# Mutating a nanobody against a Flavobacterium lipocalin

A lone methionine sits on a strand within this site on the target, a lipocalin family protein from Flavobacterium sp. Every structure and binding outcome here comes from a computer prediction, with nothing measured experimentally.

Target: MKTIILVSLFFLQFQTSDLVGKWSFSKFEPSKNLDNESKAIASNAFSKFSFEFRNDATYDMNKSRKKESGTWKTEAGFIVTTNSDGFTDKIKFIQKHKDTLRLEIEAGDFIVFNRAQ

Starting nanobody: QVQLQESGGGLVQAGGSLRLSCAASGGTARIRQMGWFRQAPGKEREFVAASDWDDGSTYYADSVRGRFTISRDNAKNTVYLEMNSLKPEDTAVYYCAATTTLFLFLPPDSTKYFWGQGTQVTVSS

Folding the sequences together gives this model.
Amino acid sequence: MKTIILVSLFFLQFQTSDLVGKWSFSKFEPSKNLDNESKAIASNAFSKFSFEFRNDATYDMNKSRKKESGTWKTEAGFIVTTNSDGFTDKIKFIQKHKDTLRLEIEAGDFIVFNRAQ
Amino acid sequence: QVQLQESGGGLVQAGGSLRLSCAASGGTARIRQMGWFRQAPGKEREFVAASDWDDGSTYYADSVRGRFTISRDNAKNTVYLEMNSLKPEDTAVYYCAATTTLFLFLPPDSTKYFWGQGTQVTVSS
Repeated sequence: MKTIILVSLFFLQFQTSDLVGKWSFSKFEPSKNLDNESKAIASNAFSKFSFEFRNDATYDMNKSRKKESGTWKTEAGFIVTTNSDGFTDKIKFIQKHKDTLRLEIEAGDFIVFNRAQ
Repeated sequence: QVQLQESGGGLVQAGGSLRLSCAASGGTARIRQMGWFRQAPGKEREFVAASDWDDGSTYYADSVRGRFTISRDNAKNTVYLEMNSLKPEDTAVYYCAATTTLFLFLPPDSTKYFWGQGTQVTVSS
């Protein structure tokens, strides 16, 4: 019990600091082979997606013409956001490198973001 | 659990128009996007159009761009597909789809979409 709690606190601290920053769309990674039209439609839709996570636990997110803001935290491999309207989302992420962030949109389908300035 | 009901399919001559409707019920407050896919006999289901509930953006497959228009009525939780300048190649079963996930415009075969039962559109020459 105590060992699990200590590992969780260490893990949460490390992942939170690696997520802070601005993130811009890089690519869509589908779990299945797609034809070129389907990849283009998805990439076009996702290319308008960008966000920033801040040290004070606030975030901004652009989704095309709509902006969303609120608070964020991490929970064991998930980013949990609560927007200004009070809606909460739980997004699985994978971060193998500090400058690349992979967000799961469905099982095996990822949007990849690169750290921006 | 979101449930989807399509209507408005039928038989129409080439060059004609149809309007499809899809009404959503059950758990609709969390819908992020709704849209249309279609499947012709012997072919895989393909994306047609989608409407984003959050920002109002619309997306179209190249084969229908300029001929089809997707719109919505948020009060009725309904999306419409206005299909103009119909071609025999548009003949298919048209399926309404919805998602409650943060991101949409996933490829066909997504198991995370809620699907309607489909409505037949037949375009004769």

Numbering is sequential along each chain. All mutations are in the binder, and each mutant is compared with the parent, the best design so far.

## Mutant 1

Problem: What does Ser57Asp+Thr101Lys, in binding loops CDR2 and CDR3, do?

Solution: The predicted effect is positive, and this becomes the parent. The starting nanobody has no reliable placement, whereas now Asp57 forms a salt bridge with target Lys48 and Lys101 grazes target Asp89. Complementary charges plausibly help, though neither mutation is tested alone.

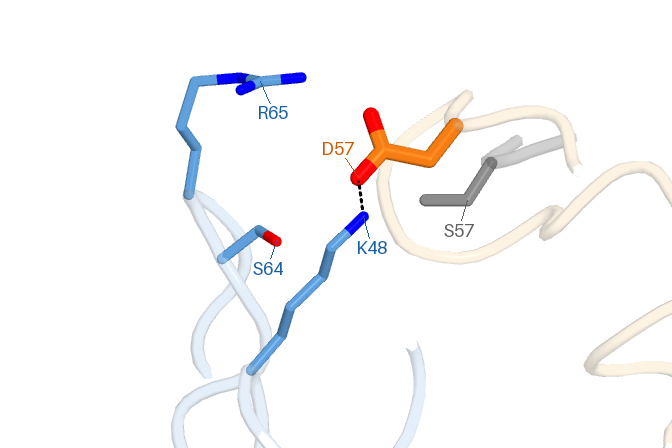
Ser57Asp with target Lys48, Ser64 and Arg65 (old side chain gray, new orange, target blue). Each close-up shows one of several predicted models, with close polar atoms joined by dashes; the text follows the consensus of the predictions, so the two can differ.

## Mutant 2

Problem: How does Asp57Tyr, in CDR2, fare?

Solution: It is predicted to be harmful. Neutral, bulky tyrosine cannot keep the salt bridge to target Lys48, which may be why the binder's placement becomes uncertain. Asp57 stays.

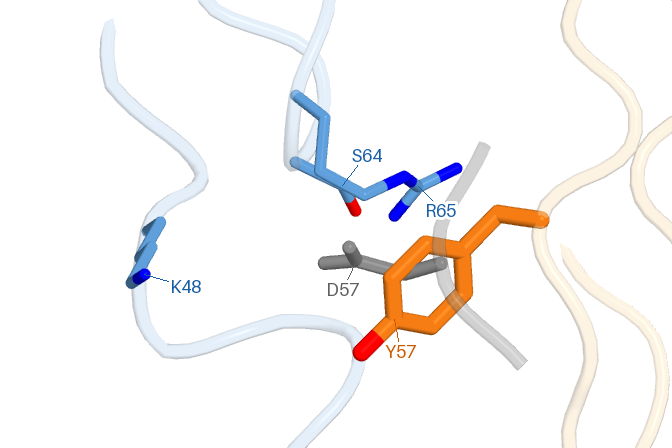
Asp57Tyr with target Lys48, Ser64 and Arg65.

## Mutant 3

Problem: What follows from Asp57Ser+Leu106Ala, in CDR2 and CDR3?

Solution: The predicted effect is negative, so the parent stands. The mutations remove the charge facing target Lys48 and the leucine resting against target Phe28 and Ile105. Either loss could explain why no dependable pose emerges.

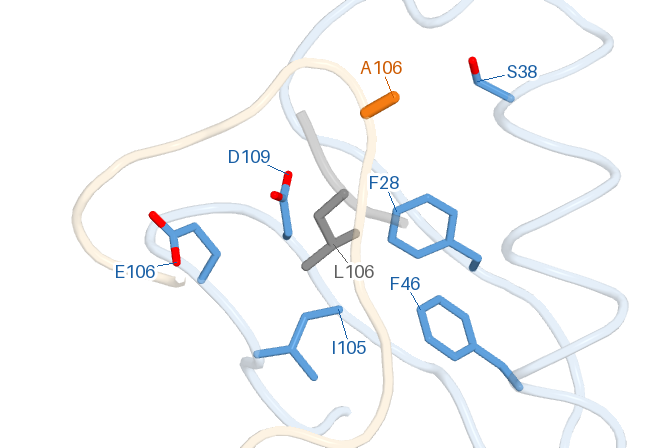
Leu106Ala overlaid on the parent's pose, with target Phe28, Phe46 and Ile105.

## Mutant 4

Problem: What does Leu104Ala do in CDR3?

Solution: It is predicted to be very helpful and is carried forward. Neither side chain touches the target consistently, but elsewhere Arg30 gains a salt bridge to target Glu68, while Phe103 and Lys112 settle against target Ile91 and Ile105, respectively. The smaller residue may let the loop seat better.

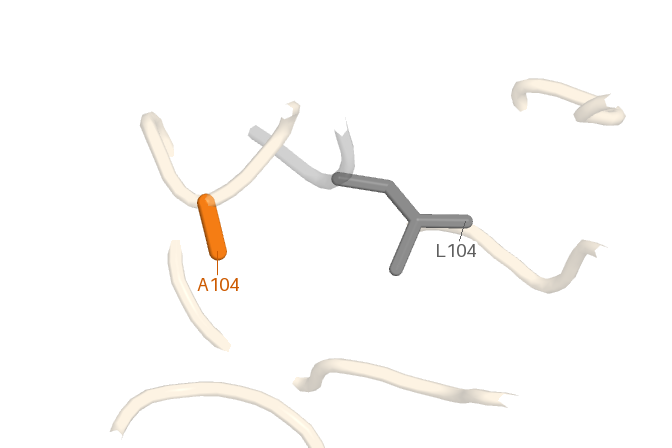
Leu104Ala, with the old binder overlaid on the new pose.

## Mutant 5

Problem: How does Phe105Ile+Thr111Ser, in CDR3, compare?

Solution: The pair is predicted to be harmless but no improvement, and is not kept. Phe105 covers target helix residues Ile41, Ala42, Ala45 and Phe46, while isoleucine reaches only Ala45. Ser111 turns a glancing contact with target Glu106 into a hydrogen bond, perhaps compensating.

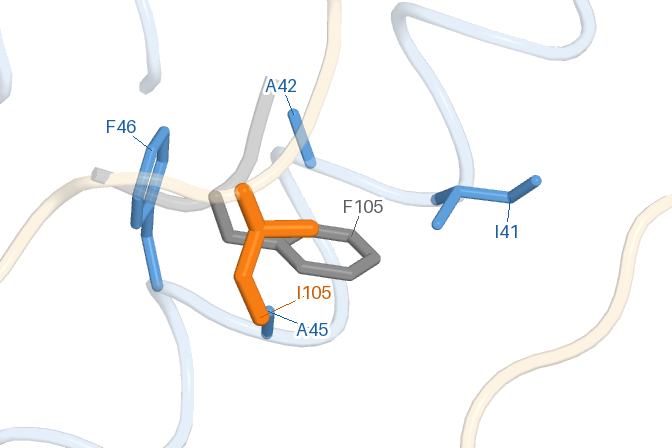
Phe105Ile with target Ile41, Ala42, Ala45 and Phe46.

## Mutant 6

Problem: What comes of Asp54Glu, in CDR2?

Solution: The predicted effect is negative, and Asp54 stays. Aspartate pairs with target Lys63, whereas the longer glutamate approaches target Glu68, which loses its salt bridge to binder Arg30. The extra reach apparently trades attraction for repulsion.

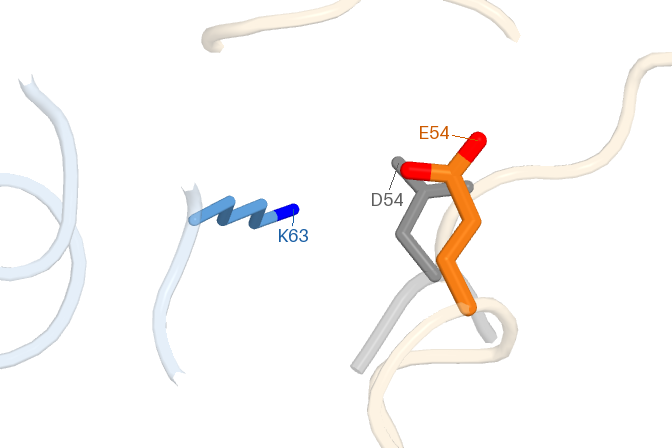
Asp54Glu with target Lys63.

## Mutant 7

Problem: What does Gln33Tyr do in CDR1?

Solution: The predicted effect is neutral, leaving the parent in place. Glutamine makes no lasting contact, and tyrosine only brushes target Phe49 and Lys63. Binder Asp52 and Asp54 gain packing against that lysine, possibly offset as binder Arg32 nears its like charge and Lys112 loses packing against target Ile105.

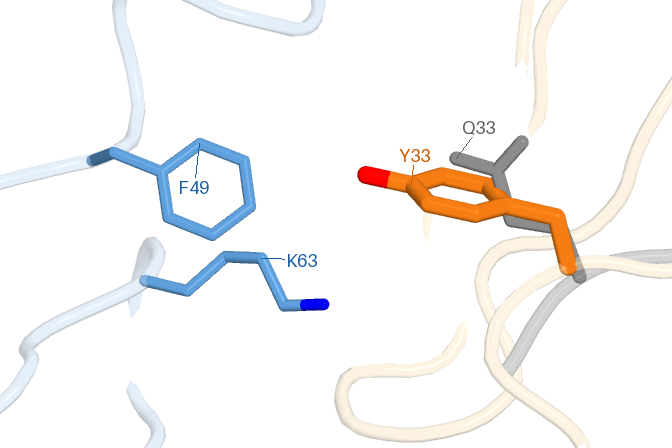
Gln33Tyr with target Phe49 and Lys63.

## Mutant 8

Problem: How does Leu102Asp+Phe105Tyr+Asp109Ser+Lys112Arg, all in CDR3, fare?

Solution: It is predicted to be very harmful and is dropped, with no trustworthy pose. In the parent, Leu102 lies against target Phe49 and Met61, Phe105 covers the target helix, Asp109 pairs with target Lys32, and Lys112 hydrogen-bonds to the backbone of target Ile105. Adding polarity at hydrophobic contacts is a plausible cause, but no mutation is isolated.

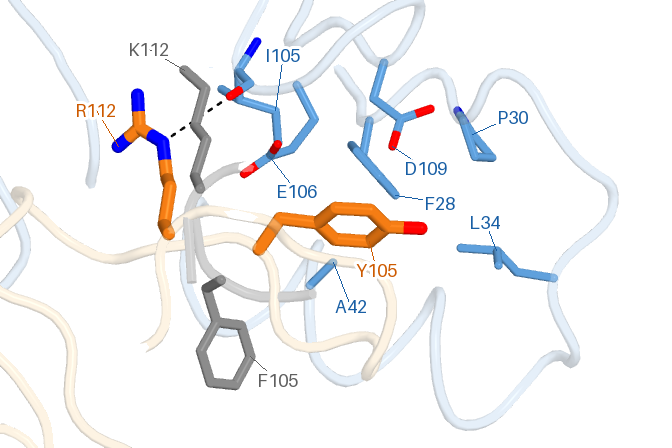
Phe105Tyr+Lys112Arg with target Phe28, Ala42, Ile105 and Glu106.

## Mutant 9

Problem: What about Phe105Glu+Ser110Leu, in the same loop?

Solution: The predicted effect is strongly negative, and neither is kept. Glutamate puts charge where phenylalanine meets the hydrophobic target helix, and leucine's side chain cannot replace serine's hydrogen bond to target Glu106. Either could account for the loss of a reliable placement.

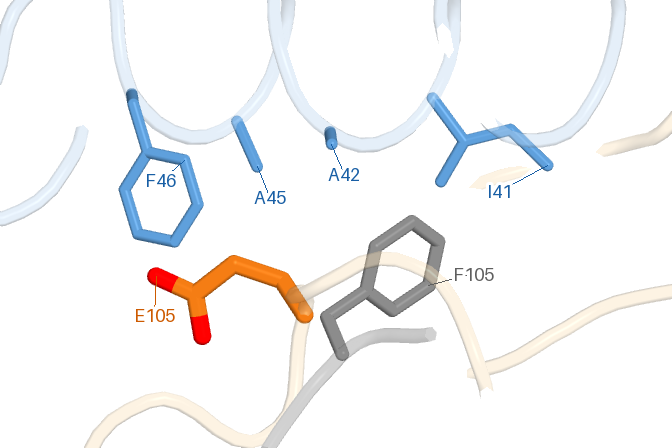
Phe105Glu with target Ile41, Ala42, Ala45 and Phe46.

## Mutant 10

Problem: What does Arg32Lys+Gln33Asn+Asp57Ser+Lys101Ser, spanning all three CDRs, do?

Solution: The set is predicted to be very harmful, so the parent remains. Arg32 bridges target Glu68 and Asp89, but lysine keeps only Glu68. Ser57 offers target Lys48 a hydrogen bond instead of a salt bridge, Asn33 skims target Lys63, and position 101 still has no stable contact.

Despite new CDR2 contacts, binder Arg30 loses target Glu68 and Phe103 loses target Phe46. A thinner network of charge pairs may be responsible.

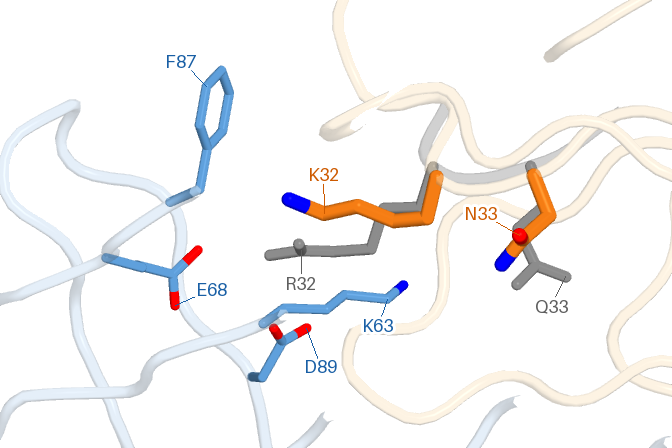
Arg32Lys+Gln33Asn with target Lys63, Glu68, Phe87 and Asp89.

## Mutant 11

Problem: How does Tyr59Asp, in CDR2, compare?

Solution: Its predicted effect is strongly negative, and Tyr59 stays. Tyrosine rests against target Ala45 and Lys48 and hydrogen-bonds to the lysine, while the mutant has no convincing pose. A nearby opposite charge seems a poor substitute for the ring's reach and packing.

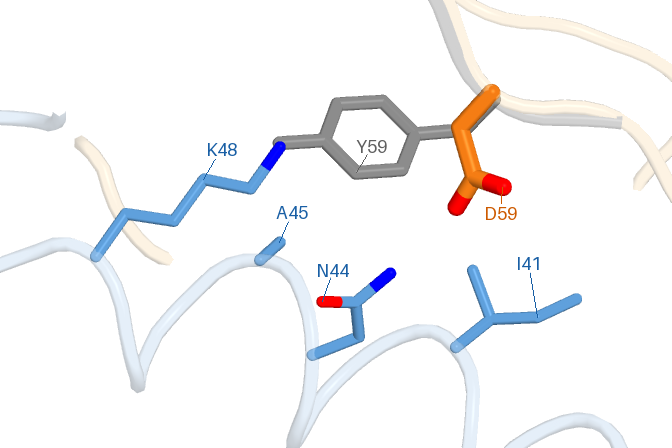
Tyr59Asp overlaid on the parent's pose, with target Ile41, Asn44, Ala45 and Lys48.

## Mutant 12

Problem: What follows from Asp55Gly+Phe103Tyr, in CDR2 and CDR3?

Solution: The pair is predicted to be very harmful and is discarded, its placement uncertain. Glycine removes a side chain that touches target Lys63 and hydrogen-bonds to target Ser64. Phe103 nestles among target Phe46, Phe49, Ile91, Leu103, Ile105 and Ile111, where a buried hydroxyl would probably be costly. The two effects cannot be separated.

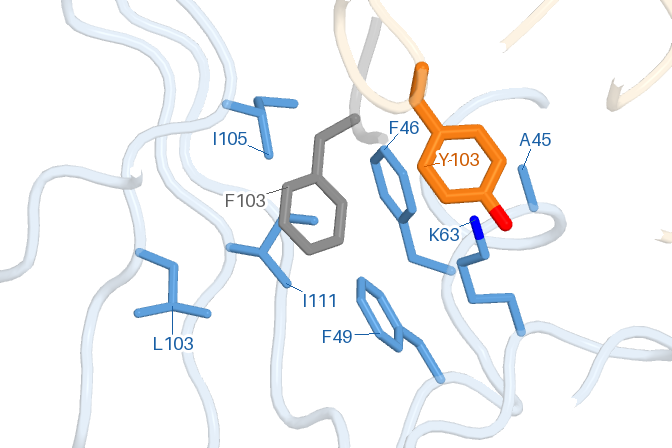
Phe103Tyr with target Phe46, Phe49, Leu103 and Ile111.

## Mutant 13

Problem: What comes of Asp52Met+Trp53Phe+Phe105Ile+Tyr113Ala, in CDR2 and CDR3?

Solution: The set is predicted to be very helpful and gives the new parent. The pose shifts, and Met52 exchanges aspartate's salt bridge with target Lys63 for packing against target Ile41 and Ala45. Phe53 meets target Ala45, Phe46, Phe49 and Ser64, whereas tryptophan has no steady partner. Binder Ile105 keeps target Ala42 and reaches target Phe28, Leu34, Ile105 and Asp109. Position 113 remains unengaged.

Framework Phe47 gains contact with target Glu37, although Asp55 loses target Ser64 and binder Arg30 and Arg32 approach target Lys63. Broader hydrophobic coverage probably outweighs these costs, with the credit belonging to the combination.

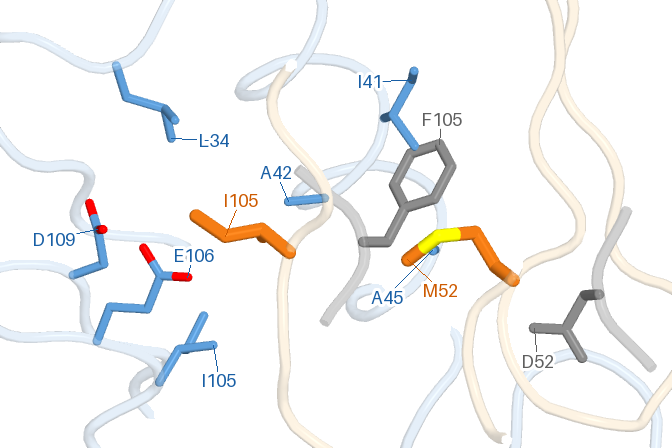
Asp52Met+Phe105Ile with target Leu34, Ile41, Ala42, Ala45 and Ile105.

## Mutant 14

Problem: How does Arg30Tyr+Gly56Asn, in CDR1 and CDR2, fare?

Solution: The predicted effect is strongly negative, so the parent stands. Tyr30 touches target Asp85 and Phe87 but lacks arginine's salt bridge to target Glu68. Asn56 loses glycine's backbone hydrogen bond to target Arg65. Binder Lys101 replaces Arg32 at target Asp89, and Met52 leaves the target helix. Added CDR3 packing apparently cannot compensate.

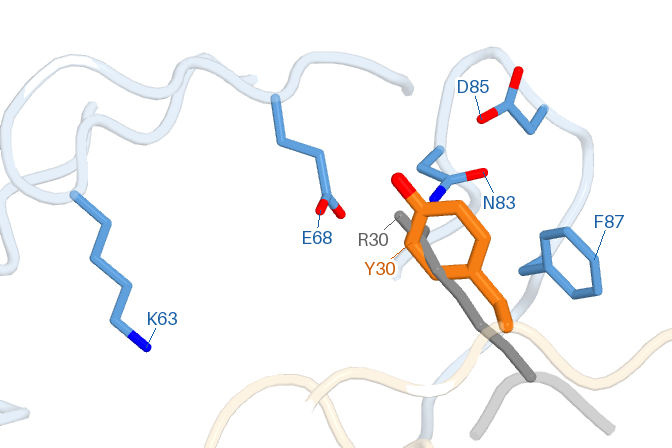
Arg30Tyr with target Glu68, Asp85 and Phe87.

## Mutant 15

Problem: What does Ile105Arg do in CDR3?

Solution: It is predicted to be very harmful and is not kept. Arginine retains target Leu34 and forms a salt bridge with target Asp109, but gives up target Phe28, Ala42 and Ile105. Binder Phe47, Met52 and Phe53 also lose helix contacts. The charge pair seems worth less than the packing it displaces.

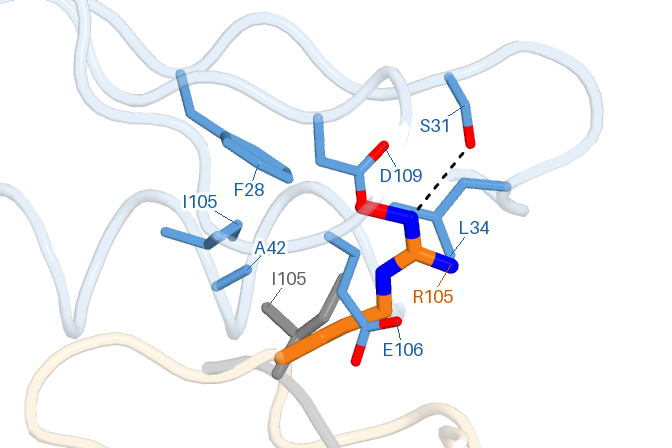
Ile105Arg with target Phe28, Leu34, Ala42 and Asp109.

## What this target wants

The best design overall is mutant 13, predicted to bind far better than the start. It carries Asp52Met+Trp53Phe+Ser57Asp+Thr101Lys+Leu104Ala+Phe105Ile+Tyr113Ala.

Final sequence: QVQLQESGGGLVQAGGSLRLSCAASGGTARIRQMGWFRQAPGKEREFVAASMFDDGDTYYADSVRGRFTISRDNAKNTVYLEMNSLKPEDTAVYYCAATTKLFAILPPDSTKAFWGQGTQVTVSS

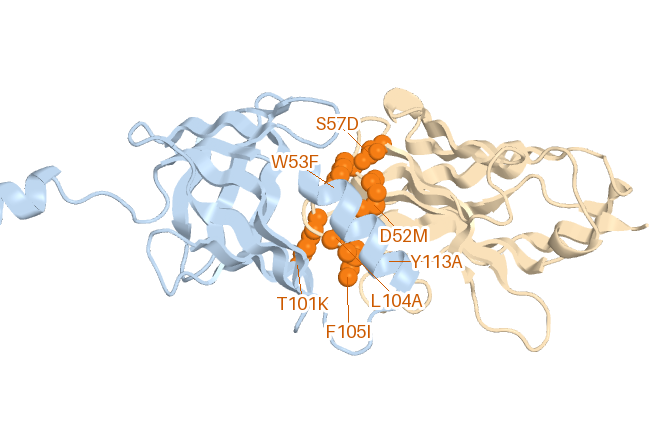
The final complex, target pale blue and binder pale orange, with mutated side chains as orange spheres.

The predictions favor a hydrophobic center. Binder Leu102 and Phe103 lie against target Phe49 and Met61, while binder Met52, Phe53, Tyr59 and Ile105 cover the target helix and its surroundings. At binder position 104, alanine is preferred to leucine.

Around that center, they favor matched charges: Arg30 and Arg32 at target Glu68, Arg32 also at target Asp89, Asp54 at target Lys63, and Asp57 at target Lys48.

They disfavor charge at binder position 105, a longer acid at 54, tyrosine at 57 and aspartate at 59. Added polarity at 102 or 103 also looks risky, though that evidence comes only from combined mutations.